The target was the protein component of bacterial ribonuclease P, the enzyme that trims the 5′ ends of precursor tRNAs. The site lay almost entirely on helices, where hydrophobic side chains sat among charged ones, and the binder was a nanobody. Every structure and outcome here was computed, and none was measured in an experiment.

Target sequence: MVPKKQQGLSSGERIKSKKDFDELYSSGKILISSDQKIKAIYLIKENSEKAVKIAAVVSKKLGKAVWRNRVKRLIKEAYRLNKREIISSSINAGKNIKLIFSAYALSEKKNKKIGLNEIVPGVLEALSIIKKTL

Starting nanobody: QLQLVESGGGLVQPGGSLRLSCEASGFTFSLYPMAWYRQAPGKQRELVAFINTDGQALYADSVKGRFTISRDNAKNTVYLQMNSLRPEDTAIYYCAKFPPYSSSSLKLYWGKGTPVTVSS

Modelled complex:
Amino acid sequence: MVPKKQQGLSSGERIKSKKDFDELYSSGKILISSDQKIKAIYLIKENSEKAVKIAAVVSKKLGKAVWRNRVKRLIKEAYRLNKREIISSSINAGKNIKLIFSAYALSEKKNKKIGLNEIVPGVLEALSIIKKTL
Amino acid sequence: QLQLVESGGGLVQPGGSLRLSCEASGFTFSLYPMAWYRQAPGKQRELVAFINTDGQALYADSVKGRFTISRDNAKNTVYLQMNSLRPEDTAIYYCAKFPPYSSSSLKLYWGKGTPVTVSS
Repeated sequence: MVPKKQQGLSSGERIKSKKDFDELYSSGKILISSDQKIKAIYLIKENSEKAVKIAAVVSKKLGKAVWRNRVKRLIKEAYRLNKREIISSSINAGKNIKLIFSAYALSEKKNKKIGLNEIVPGVLEALSIIKKTL
Repeated sequence: QLQLVESGGGLVQPGGSLRLSCEASGFTFSLYPMAWYRQAPGKQRELVAFINTDGQALYADSVKGRFTISRDNAKNTVYLQMNSLRPEDTAIYYCAKFPPYSSSSLKLYWGKGTPVTVSS
């Protein structure tokens, strides 16, 4: 039996609590990718747990559920393949990172077909910027 | 000074295979994610396959299971193995260098492209 959690994002890598979401939305730092497609809201805290946790959140107003779920999946896939360096940097800096990715200037109306082009560059840019702040 | 040189394109029948190569120079190849894009006539350029620095890959849905991206860091080369080719795979294929971990740029660097035609 192949444990799928070990090949993707485990529950320990996902933001789940309402408290964490509320804190991120109230106090998180905001960055928008230079292509204007990806927004990241993030918090960095000293040394409580040396981990990176993420969520992908796409507003209901941007498209139907199938479209929104595709955006979330592409965001999580882009993160999963590019997470190693930010996780290493978090451990080396003794810092905990919580991070919400979302669509910014994307909608089903404007981008009916959504693919790697629309998601991957912005996710990588956000990770690079956040890593540099550590 | 930065160069990406694609090769291996050509004419092939449906169901056939091609292997594209992209030889890189002018940067530390092993530190950068790489990708293959394609552009069919009259269409927007599409990201087809992406490979991170550890060799893990993502694929567009249209090619998943048929195409394989790989890299050889010792040869500064990224490959695209294209199997079970279809007429809709006809395009110019471009190698691209991603700028990961840079806060100053989303600028992709492109090769010149190599044309692929899938036709009876």

At the start, the binder's CDR2 lay against target L81 and its neighbors, while CDR3 ran along the helix from target V120 to K132. Binder D54 and D61 formed salt bridges with target R84 and R70, respectively. Each step changed the best binder so far, the baseline, and was compared with it.

## Step 1: Q56L/L58M/S102R

Q56L/L58M/S102R was expected to reduce affinity sharply. In the baseline, CDR2's Q56 and L58 rested against target L81, and CDR3's S102 grazed target S128. The variant could not be placed reliably, so no single change could be blamed, and the set was dropped.

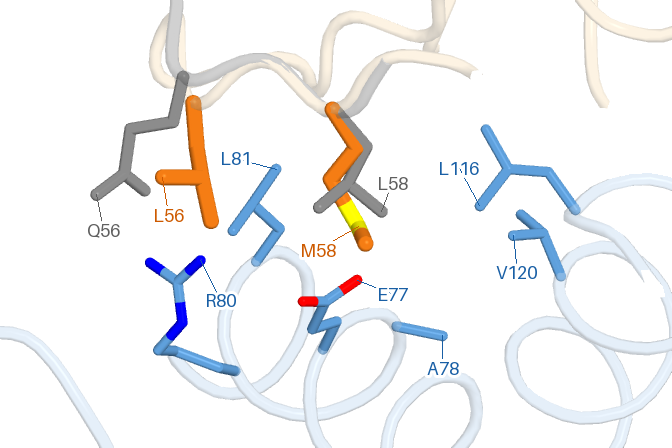
L58M and Q56L are laid onto the earlier pose near target E77, L81 and L116, with old side chains gray, new ones orange and target residues blue. These views use one predicted model apiece and draw its polar contacts as dashes; the discussion ignores those that don't recur across predictions.

## Step 2: L58E/L106A

The predicted effect of L58E/L106A was strongly negative. Binder L58 had touched target E77, L81 and L116, while CDR3's L106 leaned on target E125. No trustworthy pose emerged. An acid beside E77 or a shortened CDR3 side chain could each have hurt, and neither was kept.

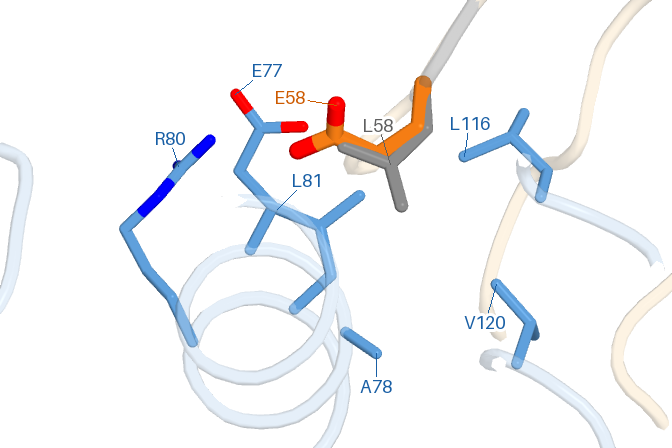
L58E is overlaid on the earlier pose among target E77, L81 and L116.

## Step 3: F50I/S103D

F50I/S103D also had a large negative predicted effect and was discarded. CDR2's F50 had covered target N82, V120 and L124, and CDR3's S103 had hydrogen-bonded to target K132. Losing the ring may have left a gap, but the new pose was uncertain and the changes came together.

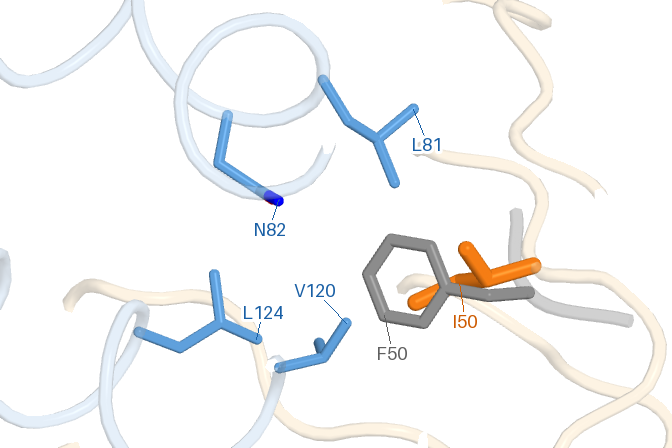
F50I is shown with target L81, N82, V120 and L124.

## Step 4: L58R

L58R was expected to reduce affinity greatly, so the start remained the baseline. Arginine might have paired with target E77, yet no dependable pose appeared. The nearby target leucines, L81 and L116, probably made this a poor place for either charge.

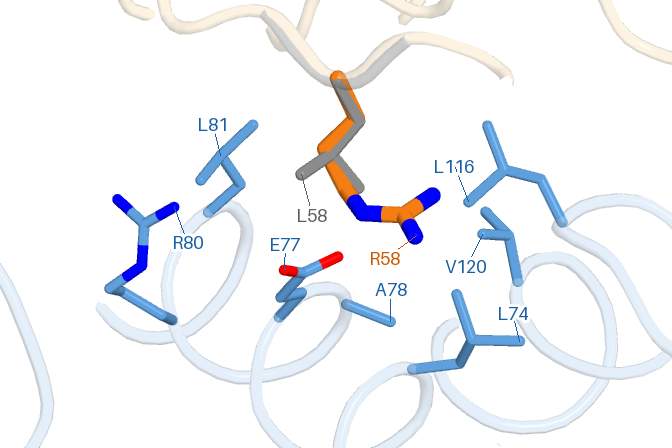
L58R is superimposed on the earlier pose beside target E77, L81 and L116.

## Step 5: Y101K

For Y101K, the predicted effect was negative, and tyrosine stayed. This CDR3 residue had rested on target E85, with a backbone hydrogen bond to target S128. Lysine's complementary charge apparently could not replace the ring, though an unresolved pose left that explanation tentative.

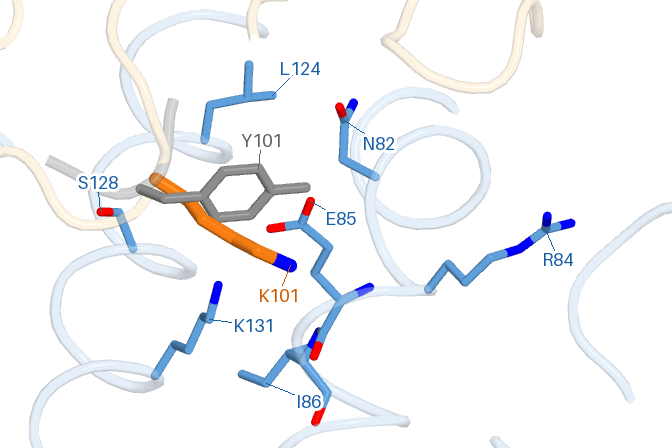
Y101K is laid onto the earlier pose near target E85, L124 and S128.

## Step 6: L58M

L58M alone was expected to enhance affinity and became the baseline. Methionine kept leucine's contacts with target E77, L81 and L116 and also reached A78 and V120. Its longer, flexible, uncharged chain seemed to fill this patch better. That pointed to Q56L, S102R or the combination as the trouble in step 1.

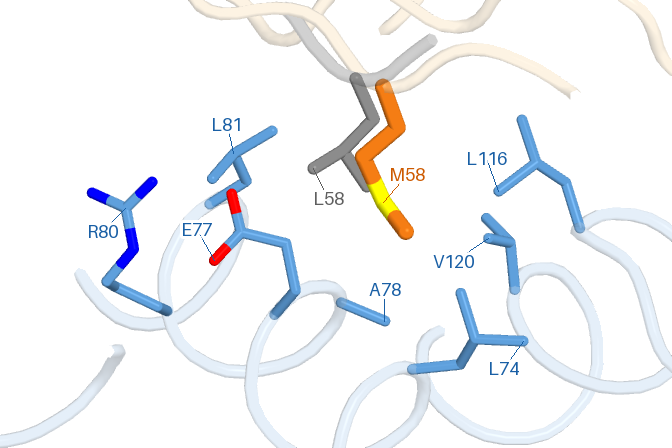
L58M appears among target E77, A78, L81, L116 and V120.

## Step 7: Y101L

The predicted effect of Y101L was roughly neutral, and the baseline stood. Leucine gave up tyrosine's hydrogen bond to target N82 and its packing on N82 and L124. It still touched target E85 and added packing on S128 while keeping the backbone bond there, perhaps an even trade.

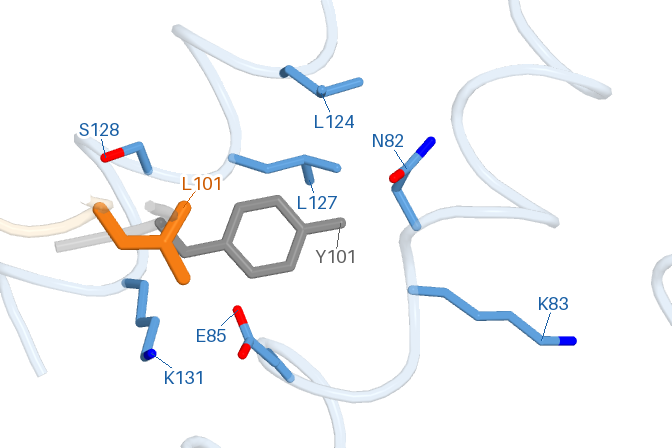
Y101L is shown beside target N82, E85, L124 and S128.

## Step 8: T53Q

T53Q left expected affinity about the same and was not retained. In CDR2, threonine had only brushed target R84 and E85, and glutamine found no lasting partner. Binder Y101 lost its hydrogen bond to target N82, apparently at little cost.

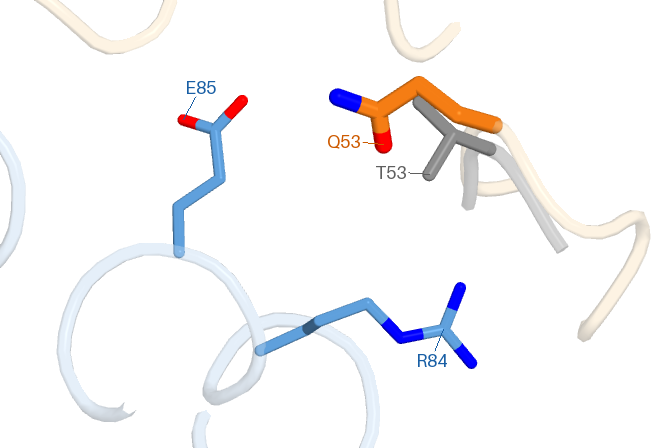
T53Q appears with target R84 and E85.

## Step 9: P100S/Y101L

P100S/Y101L had a positive predicted effect, and both changes entered the baseline. Binder P100's backbone bond to target S128 gave way to a glancing contact. Binder L101 now lay against target E85, L127, S128 and K131, with backbone bonds to E85 and S128. Binder S102 gained a hydrogen bond to target K131, and binder S103's backbone bond moved from target S128 to K132.

Since Y101L alone had been neutral, P100S mattered, either by itself or with leucine. Proline restricts the backbone, so removing it plausibly let CDR3 settle differently.

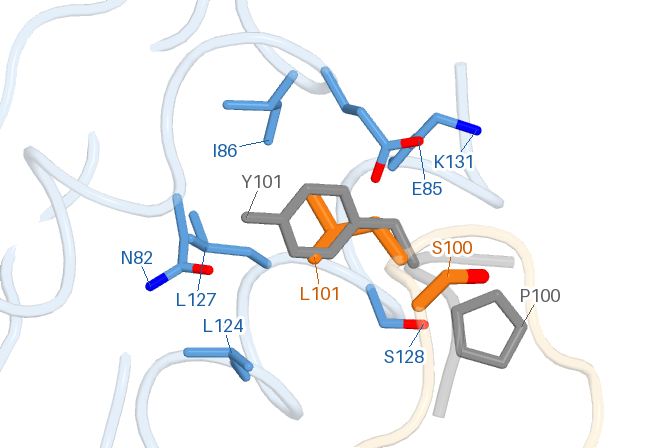
P100S and Y101L are shown near target E85, L127, S128 and K131.

## Step 10: S103D

S103D was expected to reduce affinity and was set aside. Both serine and aspartate bonded to target K132 through the backbone, and the added charge gained no salt bridge. The contacts did not explain the loss.

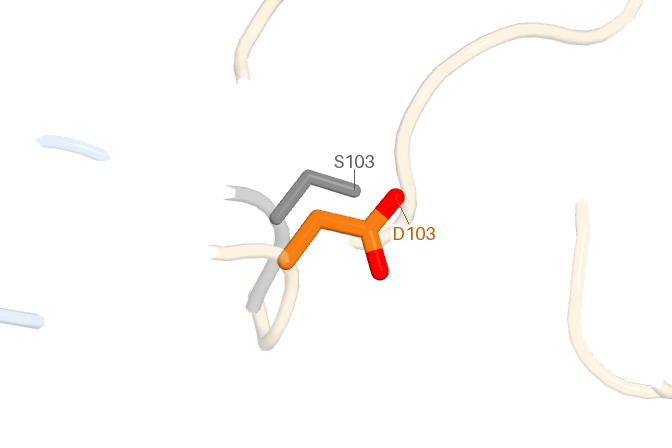
S103D is shown with no target residue close enough to be drawn.

## Step 11: F98Y

With F98Y, the predicted effect was strongly negative, so phenylalanine remained. This CDR3 ring had packed against target V120, P121 and L124. Tyrosine lost P121, although the binder's framework L47 gained contacts with target N117 and V120. The added hydroxyl may have fitted poorly against this nonpolar surface.

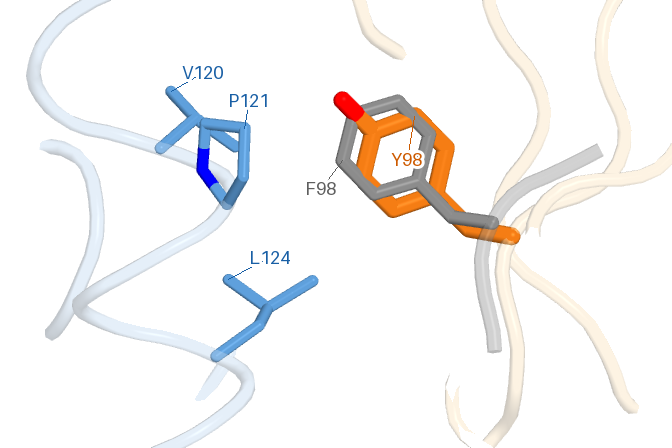
F98Y appears beside target V120, P121 and L124.

## Step 12: T53V

T53V made essentially no difference to predicted affinity and was not carried forward. Neither side chain held a stable contact with the target. A new backbone bond between binder S104 and target K132 brought no evident benefit.

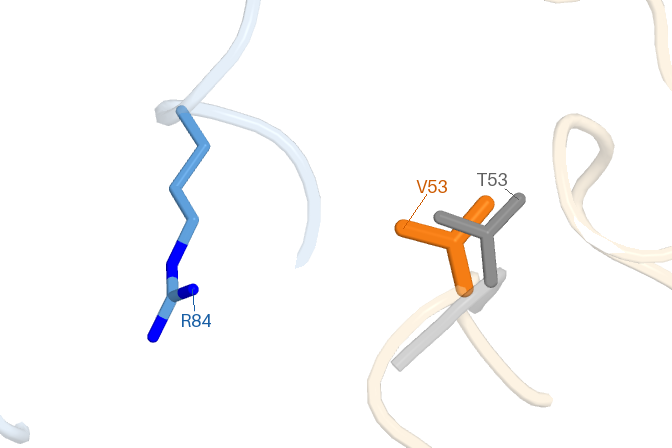
T53V is shown near target R84.

## Step 13: D54E/S102Q

Together, D54E/S102Q were expected to reduce affinity, leaving the baseline intact. Binder E54 preserved the salt bridge to target R84, while binder Q102 exchanged serine's bond to target K131 for packing and a backbone bond at E85. Despite new backbone bonds elsewhere in CDR3, binder L101 lost its bond to target S128, and binder L106 left target E125. That rearrangement may have been costly, but neither change was tested alone.

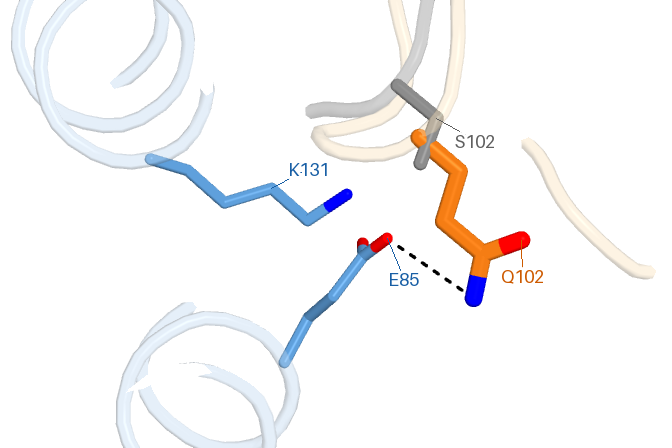
S102Q appears with target E85 and K131.

## Step 14: F50Y/T53R/L108I

The predicted effect of F50Y/T53R/L108I was positive, making this the new baseline. Binder Y50 hydrogen-bonded to target N82 and touched L81, giving up target L124, which binder L101 picked up. In CDR3, I108 reached target P121, where leucine had made no steady contact. Binder R53 had no regular partner, and binder F98 lost target V120. The new bond and packing were plausible contributors, but credit could not be divided.

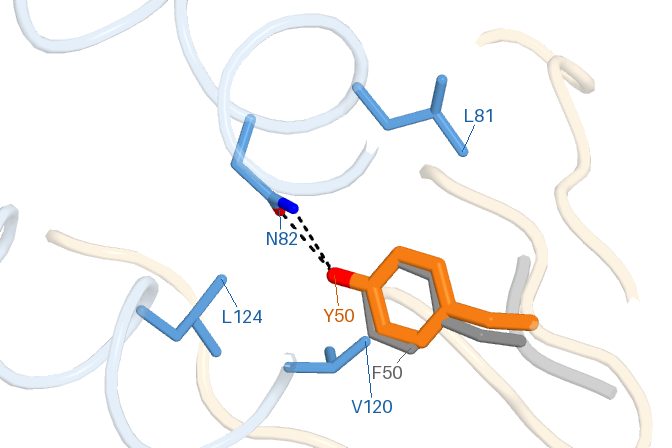
F50Y is shown among target L81, N82, V120 and L124.

## Step 15: Q56D/S100P

Q56D/S100P was expected to reduce affinity substantially and was rejected. Binder D56 still touched target L81, proline only skimmed the target, and binder R53 gained a salt bridge to target E85. However, binder Y50 lost its packing on target L81, binder L101 left target K131, and binder S102 lost a hydrogen bond to target E85. A stiffer CDR3 would fit step 9, though the aspartate could also have been responsible.

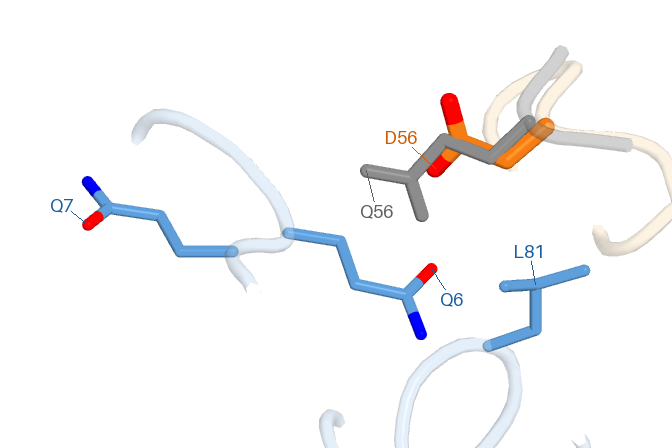
Q56D appears near target Q6, Q7 and L81.

## What the predictions favored

The best design came from step 14 and carried F50Y/T53R/L58M/P100S/Y101L/L108I. Together, these changes were expected to enhance affinity greatly over the start.

Final nanobody: QLQLVESGGGLVQPGGSLRLSCEASGFTFSLYPMAWYRQAPGKQRELVAYINRDGQAMYADSVKGRFTISRDNAKNTVYLQMNSLRPEDTAIYYCAKFPSLSSSSLKIYWGKGTPVTVSS

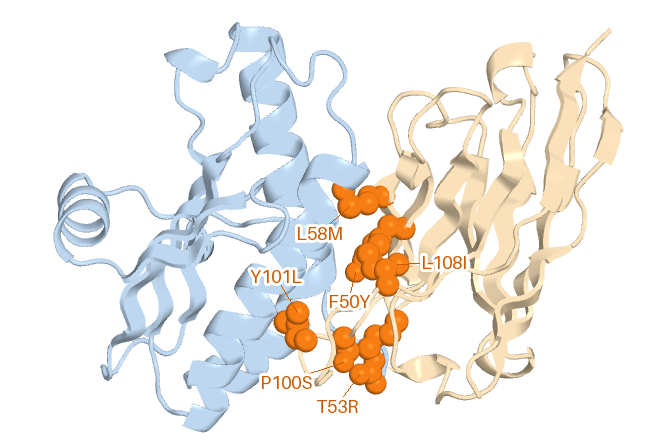
The whole final complex shows the target in pale blue and the binder in pale orange, with side chains that differ from the start as orange spheres.

The predictions favored hydrophobic coverage of the target's helices, supported by polar contacts. The clearest preferences were flexible methionine at binder position 58, reaching target A78, L81, L116 and V120, and phenylalanine at binder position 98, against target P121. The best design also placed an aromatic hydrogen-bonding residue, Y50, at target N82, while binder L47, P99, L106 and I108 extended the packing.

In CDR3, the favored combination was serine at 100 and leucine at 101, followed by small polar residues near target K131 and K132. Binder D54 and D61 retained their salt bridges to target R84 and R70, whereas binder position 53 tolerated varied side chains. The predictions argued against charge at binder position 58, a hydroxyl on the ring at 98, lysine at 101 and aspartate at 103. On this target, a nearby opposite charge was not reason enough to add a charged side chain.